# Mutating an antibody Fv against a halobacterial cold shock protein

The surface this antibody covered on the Halobacteria cold shock protein was a β-sheet face with exposed aromatic rings, bordered by acidic residues and a lysine-bearing loop.

Target sequence: MAKGTVDFFNDTGGYGFIETEDADDDVFFHMEDIGGPDLEEGQELEFEIEQAPKGPRATNVERL

Starting Fv: VH: EVQLVESGGGLVQPGGSLRLSCAASGFTFYDYEIDWVRQAPGKGLEWVADVNDKENLSIYNQRFKGRFTLSVDRSKNTLYLQMNSLRAEDTAVYYCARENSEDPRFEYWGQGTLVTVSS VL: DIQMTQSPSSLSASVGDRVTITCKASQDIDTKLAWYQQKPGKAPKLLIYSASTLQTGVPSRFSGSGSGTDFTLTISSLQPEDFATYYCQQLGSWILTFGQGTKVEIK

Structure prediction before any mutation:
């Protein structure tokens, strides 16, 4: 399980990026994979990293 | 036969809005990612945004600061690009293109539609 | 965002010349790179994807190579119909980017 913080997200587009020391690139996430309301930049997350065709993607995402 | 046809371009004043259409035939948007790419006169290609209709996901070039929005009308097999708060630098030919999910590439392109933003 | 830098910006060549165009990514994109040809007033046309895979219907004089950050498009023997502008594109990120283009002109 990796840890990181929300660096950027786009409510209209339904996605964001996680900044983490566990990957060289920011890790993509789909907002549907994160439960709960009112996501904020800097939210701490725990997740697994899956390599997708366009780069690393977070799975099993949980708010900390 | 795969085809993409852009429309809705024209002359608009700065600060105005315009909605572009990308009508597809020979495939359904649900099965593919569709992209908008623009090209200012005499300039290079600039990626604008894409939609993955299956995943309900639209990703935008942040350079446009939320001024552009994608939507899909599945009944018309048509992708829309809503452009707001237009500026002179948005003057370009706007293309839509189909992106392959496996081995990503833009295999099919429309002919483009010209947007001119001028006072 | 991943920046894509093409070299040269333009070149002059004669029919029959070997032409080489390079593209450099600001970070590793594996082989997630495509090459396009564009003629004036026309939409871009896909030539090569996955860095080195020739698109169906594209002449074999076109080839691509590279991985990571450094990529090359080669035209082994330039033909009259190859005078155009060429673009690389990275698709190894969620945010896609093109190189600035390389114009190939008749000498």
């Amino acid at each position: 399980m990796a840890k990181g913080t929300v660096d950027f997200f786009n409510d209209t587009g339904g996605y964001g990026f996680i900044e983490t020391e566990d990957a060289d690139d920011d890790v993509f996430f789909h907002m549907e994979d994160i439960g709960g309301p009112d996501l904020e930049e800097g939210q701490e997350l725990e997740f697994e990293i899956e390599q997708a065709p366009k780069g690393p993607r977070a799975t099993n995402v949980e708010r900390l | 036969e795969v085809q993409l046809v852009e429309s809705g371009g024209g002359l608009v004043q700065p600060g105005g809005s315009l909605r572009l259409s990308c009508a597809a035939s020979g495939f359904t948007f649900y099965d593919y990612e569709i992209d908008w790419v623009r090209q200012a006169p005499g300039k290079g290609l600039e990626w604008v945004a894409d939609v993955n209709d299956k995943e309900n996901l639209s990703i935008y070039n942040q350079r446009f600061k939320g001024r552009f929005t994608l939507s899909v009308d599945r009944s018309k097999n048509t992708l829309y690009l809503q452009m707001n708060s237009l500026r002179a630098e948005d003057t370009a030919v706007y293309y839509c293109a189909r992106e392959n999910s496996e081995d990503p590439r833009f295999e099919y392109w429309g002919q483009g539609t010209l947007v001119t933003v001028s006072s | 965002d991943i920046q894509m830098t093409q070299s040269p910006s333009s070149l002059s060549a004669s029919v029959g010349d070997r032409v080489t165009i390079t593209c450099k990514a600001s970070q590793d994109i594996d082989t997630k790179l495509a090459w396009y040809q564009q003629k004036p007033g026309k939409a871009p046309k896909l030539l090569i994807y996955s860095a080195s895979t020739l698109q169906t219907g594209v002449p074999s004089r076109f080839s691509g190579s590279g991985s990571g950050t450094d990529f090359t498009l080669t035209i082994s023997s330039l033909q009259p119909e190859d005078f155009a502008t060429y673009y690389c594109q990275q698709l190894g990120s969620w945010i896609l980017t093109f190189g600035q283009g390389t114009k190939v002109e008749i000498k």

Every structure and outcome here came from computational prediction, and none from an experiment. Binder residues carry HC (heavy chain) or LC (light chain), and unprefixed residues belong to the target. Numbering is sequential along each chain.

In the starting model, HC Leu57 and HC Ile59 lay against Tyr15 and Phe28, while LC Trp94 covered Phe17, Phe28 and the region around Lys54. HC Glu33, HC Asp50 and HC Glu99 formed salt bridges with that lysine. A script chose the mutations, applying each set to the running best.

## LC Gly92Gln

Modeling suggested that the binder lost affinity upon LC Gly92Gln. This CDR-L3 glycine had only grazed Lys54 and Gly55, and with glutamine the binder could not be placed reliably. The loop may have needed glycine's small size or backbone freedom. The starting design remained the running best.

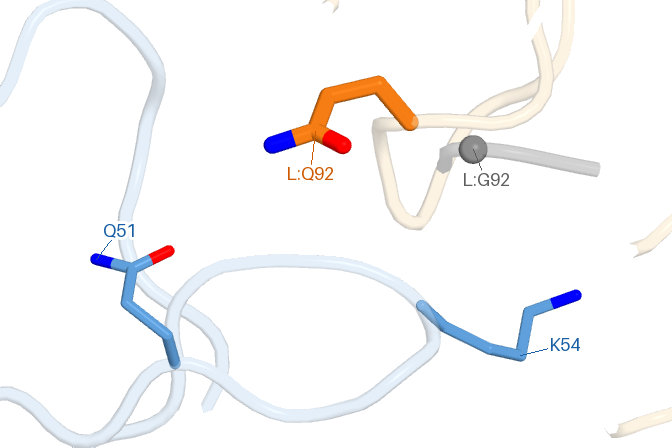
LC Gly92Gln near Gln51 and Lys54, with the old side chain gray, the new one orange and target residues blue. In every panel, a dashed line is a polar contact in that particular model; the text counts only contacts that most of the models share.

## HC Ser58Arg

The predicted verdict on HC Ser58Arg was improved binding. The CDR-H2 serine had shared a backbone hydrogen bond with Gly13. Arginine kept it and added a bond to the backbone of Thr12, while HC Leu57 settled against Gly14. The longer hydrogen-bond donor probably helped secure this edge of the interface, and the mutation was carried forward.

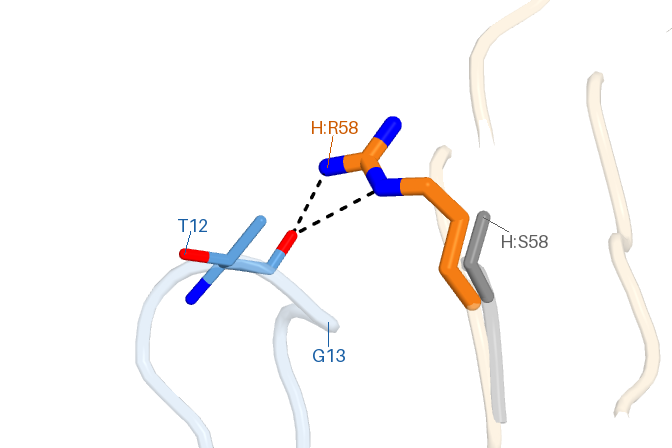
HC Ser58Arg beside Thr12 and Gly13.

## HC Glu33Asp/Arg58Ser/Ile59Val/Ser101Asp

The HC Glu33Asp/Arg58Ser/Ile59Val/Ser101Asp variant was predicted to bind less strongly and was dropped. It shortened an acid paired with Lys54, removed the arginine that reached Thr12, trimmed the side chain on Tyr15 and Phe28, and put a charge near Pro53. No dependable binding arrangement emerged, and the loss could not be assigned to any one mutation.

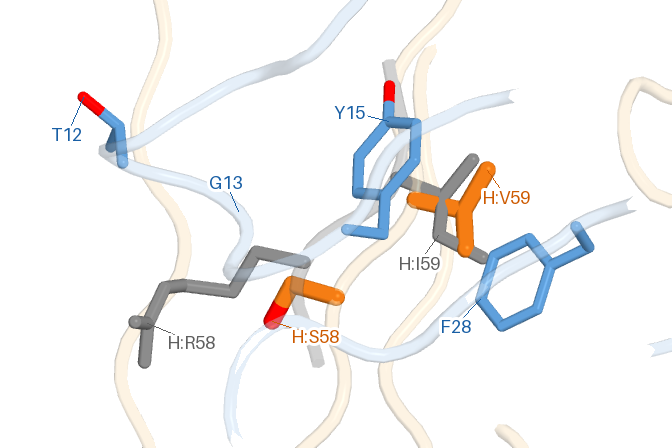
HC Arg58Ser/Ile59Val with Thr12, Gly13, Tyr15 and Phe28.

## LC Ser93Trp

Carrying LC Ser93Trp, the binder formed a modeled interaction that roughly matched that of the running best. The CDR-L3 tryptophan preserved serine's backbone hydrogen bond with Lys54 and added packing against Phe17, Asp25, Asp26 and Pro56. The contacts did not explain why this brought no gain. Serine stayed.

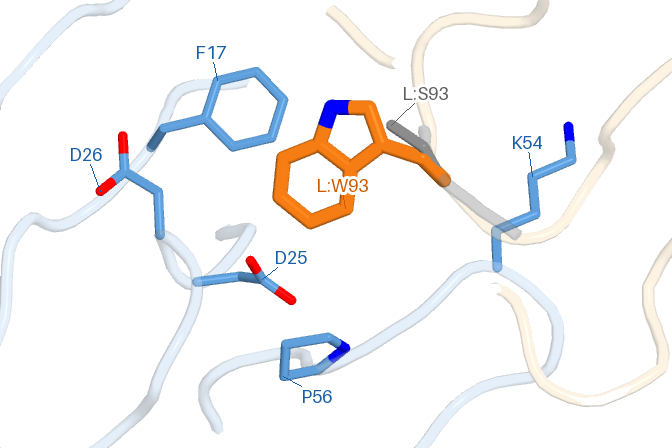
LC Ser93Trp among Phe17, Asp25, Asp26, Lys54 and Pro56.

## HC Leu57Gly/Arg58Tyr

HC Leu57Gly/Arg58Tyr fell far short of the running best in the predictions and was discarded. Leucine had covered Gly14, Tyr15, Phe28 and His30, and arginine had bonded to Thr12 and Gly13. The variant had no well-defined position on the target. Stripping nonpolar cover from the aromatic face was a plausible cause, although this design did not separate the two mutations.

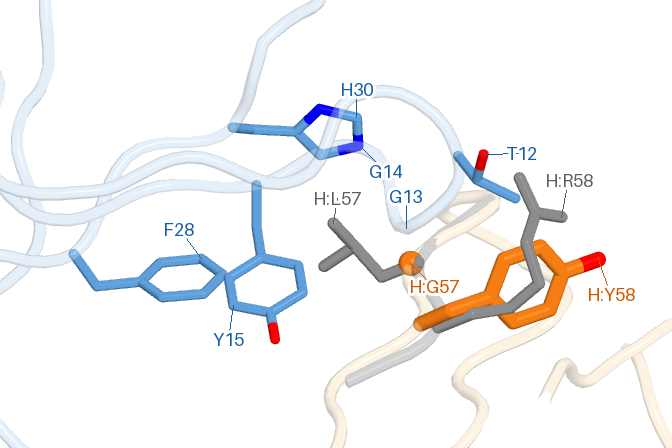
HC Leu57Gly/Arg58Tyr laid onto the earlier design's pose, with Thr12, Gly13, Gly14, Tyr15, Phe28 and His30.

## HC Glu102Asp

HC Glu102Asp was predicted to leave the binder neither tighter nor looser. The CDR-H3 glutamate had only brushed Pro53, and the shorter aspartate made no persistent contact. With the charge conserved, there was apparently little to lose. The running best was unchanged.

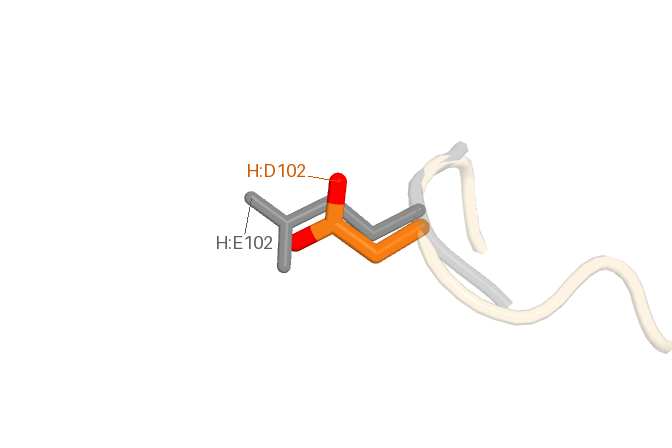
HC Glu102Asp, with no target residue close enough to be drawn.

## LC Ser93Thr

Modeling suggested that the binder retained its affinity upon LC Ser93Thr. Threonine sat at the margin of Lys54 without the backbone hydrogen bond that serine had made, which hinted that this bond contributed little. The mutation was not kept.

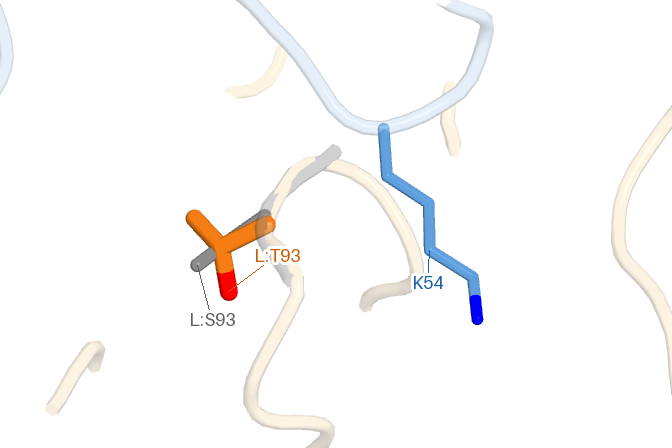
LC Ser93Thr next to Lys54.

## HC Ile59Glu

The computed verdict on HC Ile59Glu was sharply reduced binding. The CDR-H2 isoleucine had rested on Tyr15 and Phe28, whereas the glutamate variant gave no trustworthy complex. A carboxylate is costly to pull out of water, and these rings probably offered little in return. Isoleucine stayed.

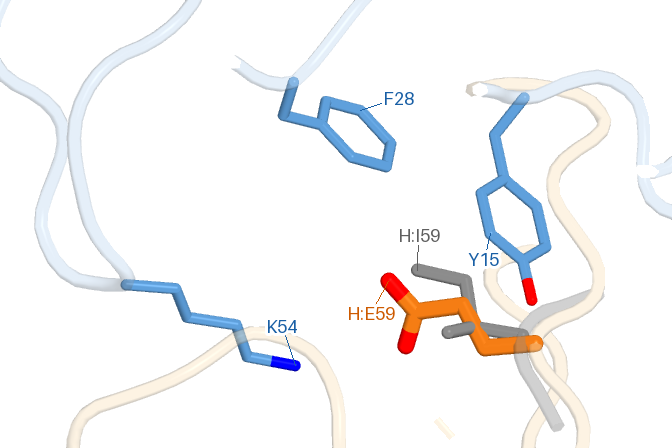
HC Ile59Glu with Tyr15, Phe28 and Lys54.

## HC Glu33Tyr

The HC Glu33Tyr variant was predicted to bind more strongly and became the running best. This CDR-H1 position traded a salt bridge with Lys54 for packing against it. With HC Asp50 and HC Glu99 already pairing with the charge, a ring alongside the lysine may have been worth more than another acid.

LC Trp94 also gained a backbone hydrogen bond with Lys54, and both bonded to and packed against Gly55. It lost contact with Ala52, as HC Leu57 did with Tyr15.

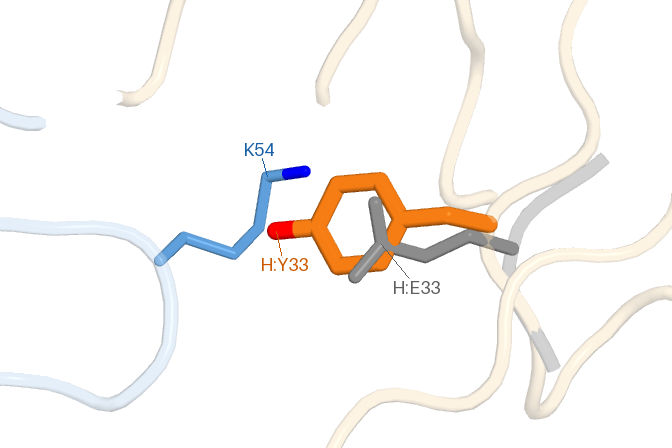
HC Glu33Tyr beside Lys54.

## HC Tyr33Lys

With HC Tyr33Lys, the modeled interaction was far weaker than that of the running best. A positive charge replaced the ring next to Lys54, and repulsion likely disturbed the whole site. HC Asp50 lost its salt bridge, and LC Trp94 lost its hydrogen bonds to Lys54 and Gly55. Tyrosine was retained.

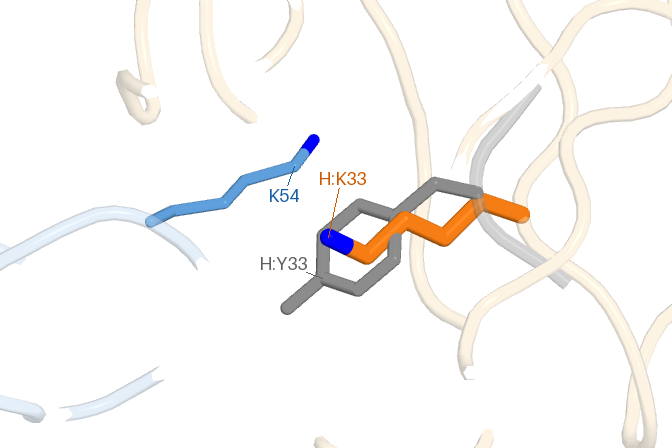
HC Tyr33Lys beside Lys54.

## LC Trp94Tyr

LC Trp94Tyr stood about level with the running best in predicted binding. Tyrosine kept the packing on Phe28, Lys54 and Arg57 and the backbone bond with Lys54, but gave up the contacts with Phe17, Gly55 and Pro56. A smaller aromatic ring seemed sufficient at this CDR-L3 position, though tryptophan stayed.

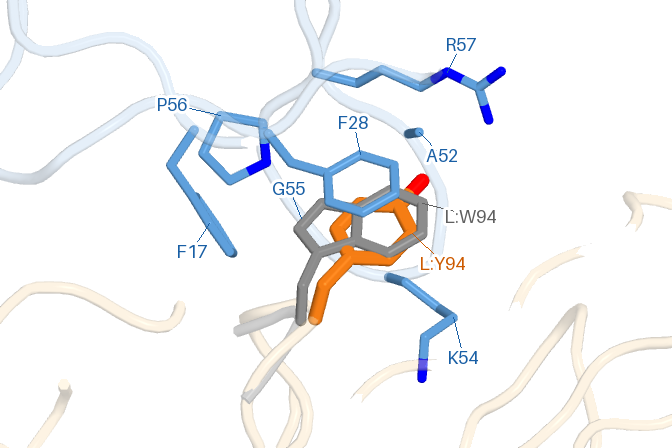
LC Trp94Tyr with Phe17, Phe28, Ala52 and Lys54 through Arg57.

## HC Ser101Glu/LC Gln27Ser

HC Ser101Glu/LC Gln27Ser made a tighter binder by prediction, and both mutations were carried forward. In CDR-L1, serine hydrogen-bonded to Asp25, which glutamine had bonded to at the start but by now only skimmed. In CDR-H3, glutamate made no lasting contact where serine had grazed Pro53, and LC Ser93 lost its backbone bond with Lys54. The Asp25 bond was the visible gain, but neither mutation was tested alone.

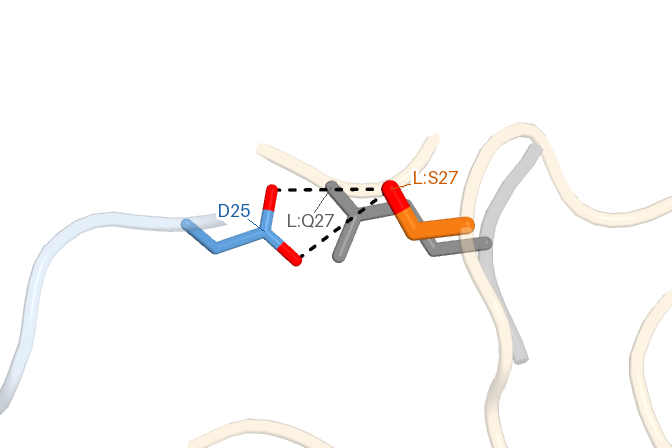
LC Gln27Ser next to Asp25.

## HC Tyr33Glu/Leu57Phe/Pro104Asn/LC Trp94Phe

Modeling suggested a large loss of affinity upon HC Tyr33Glu/Leu57Phe/Pro104Asn/LC Trp94Phe, so the set was dropped. HC Glu33 went back to a salt bridge with Lys54, and HC Phe57 held Phe28 and His30 but lost Gly14. LC Phe94 lost Arg57 and the hydrogen bonds to Gly55 and Pro56.

There were gains too: HC Asn104 packed against Lys54, HC Glu55 paired with Arg57, HC Asn56 bonded to Glu32, and LC Ser93 regained its Lys54 bond. Undoing the favorable tyrosine probably contributed to the loss, but the individual effects were unresolved.

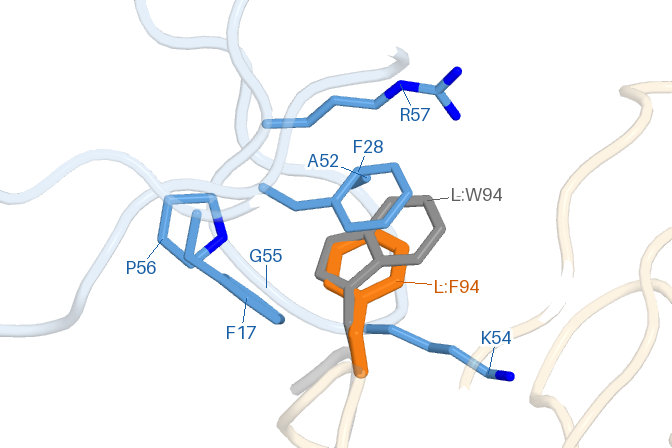
LC Trp94Phe with Phe17, Phe28, Ala52 and Lys54 through Arg57.

## LC Ser93Trp in a changed background

This time the predicted verdict on LC Ser93Trp was reduced binding, and serine stayed. Where serine had only brushed Lys54, tryptophan again reached Phe17, Asp25, Asp26 and Pro56. HC Glu55 also gained Arg57, and HC Glu101 gained Pro53. However, HC Asp50 lost its salt bridge to Lys54, and LC Trp94 lost its bonds to Lys54 and Gly55. The bulky ring may have unsettled the arrangement around the lysine.

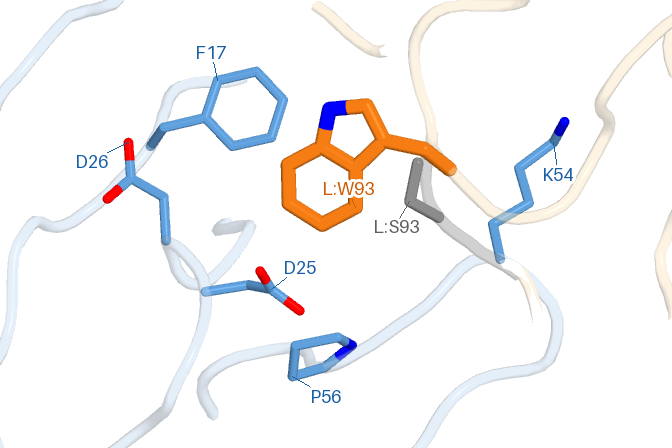
LC Ser93Trp among Phe17, Asp25, Asp26, Lys54 and Pro56.

## HC Asn56Arg

The HC Asn56Arg variant was expected from the modeling to bind more strongly, and it became the running best. The CDR-H2 asparagine had made only glancing contact with Gly13, Gly14, His30 and Glu32. Arginine formed a salt bridge with Glu32, so its length and positive charge likely suited this acidic rim.

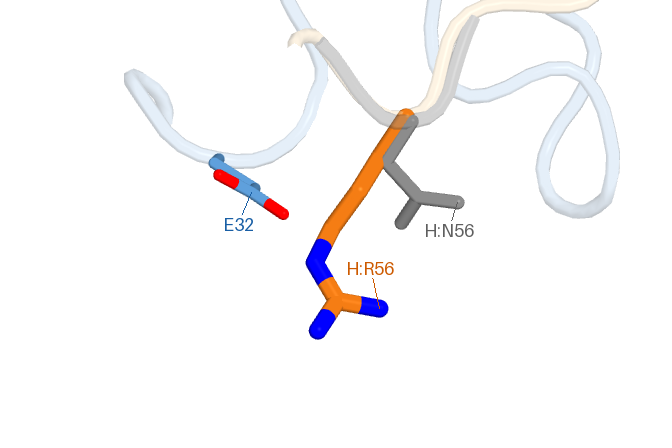
HC Asn56Arg next to Glu32.

## HC Tyr33Trp/LC Asp30Tyr/Ser93Trp/Leu96Trp

Carrying HC Tyr33Trp/LC Asp30Tyr/Ser93Trp/Leu96Trp, the binder formed a stronger predicted interaction than the running best, and the whole set was kept. HC Trp33 maintained the packing on Lys54, and LC Trp96 pressed against that lysine where leucine had hardly reached it. LC Trp93 covered Phe17, Asp25 and Pro56 and bonded to the Asp26 backbone. LC position 30 made no consistent contact before or after.

Elsewhere, HC Leu57 regained Tyr15 and LC Trp94 packed against Pro56. LC Lys32 lost its hydrogen bonds to Ala52 and Pro53, and LC Trp94 its bond to Gly55. A more aromatic enclosure for Lys54 may have helped, but no single mutation could be credited.

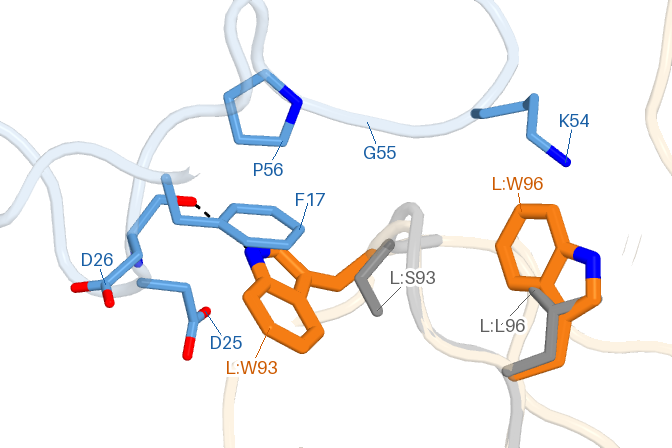
LC Ser93Trp/Leu96Trp with Phe17, Asp25, Asp26, Lys54, Gly55 and Pro56.

## HC Leu57Gly

HC Leu57Gly underperformed the running best by a wide margin in the predictions and was discarded. Leucine had spanned Gly14, Tyr15, Phe28 and His30, while glycine merely skimmed His30. Hydrogen bonds also vanished between HC Glu55 and His30, HC Arg58 and Gly13, and LC Ser27 and Asp25, although HC Pro104 gained contact with Lys54. Losses across both chains suggested that the leucine helped seat the whole Fv.

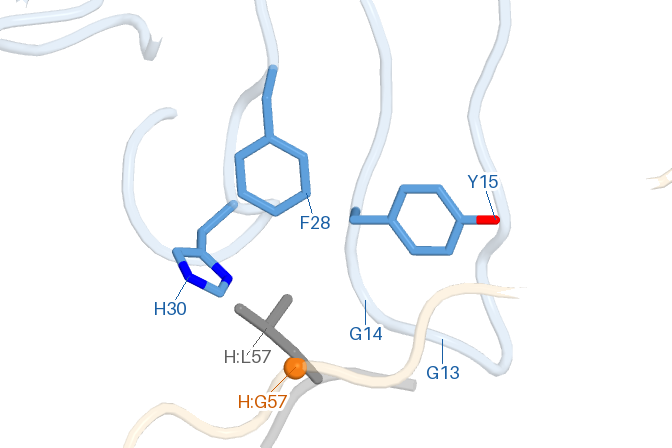
HC Leu57Gly with Gly13, Gly14, Tyr15, Phe28 and His30.

## The resulting design

The overall best carried HC Glu33Trp/Asn56Arg/Ser58Arg/Ser101Glu and LC Gln27Ser/Asp30Tyr/Ser93Trp/Leu96Trp. It was predicted to bind far better than the starting Fv, and its interface was modeled with confidence.

Final Fv: VH: EVQLVESGGGLVQPGGSLRLSCAASGFTFYDYWIDWVRQAPGKGLEWVADVNDKERLRIYNQRFKGRFTLSVDRSKNTLYLQMNSLRAEDTAVYYCARENEEDPRFEYWGQGTLVTVSS VL: DIQMTQSPSSLSASVGDRVTITCKASSDIYTKLAWYQQKPGKAPKLLIYSASTLQTGVPSRFSGSGSGTDFTLTISSLQPEDFATYYCQQLGWWIWTFGQGTKVEIK

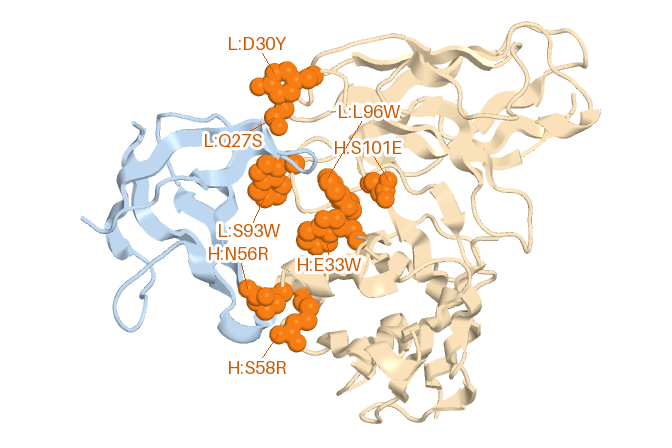
The whole final complex, with the target pale blue, the binder pale orange and side chains that differ from the start as orange spheres.

## What this target wanted from a binder

On the aromatic face, the predictions favored aliphatic side chains: HC Leu57 and HC Ile59 over Tyr15 and Phe28. At LC position 94, tryptophan and tyrosine served about equally.

Around Lys54, they favored acids combined with rings. HC Asp50 and HC Glu99 supplied the charge, and tyrosine beat glutamate at HC position 33. Tryptophans there and at LC position 96 were supported only as part of a set.

At the rim, they favored arginine at HC position 56 for Glu32 and at HC position 58 for the Thr12 backbone. LC Ser27 offered a hydrogen bond to Asp25, though its benefit was never isolated.

The predictions argued against glycine at HC position 57, an acid at HC position 59, a positive charge at HC position 33 and glutamine in place of LC Gly92. They also cautioned against choosing a mutation for its added contacts: LC Ser93Trp alone was neutral in one background and harmful in another, where the bonds holding Lys54 gave way.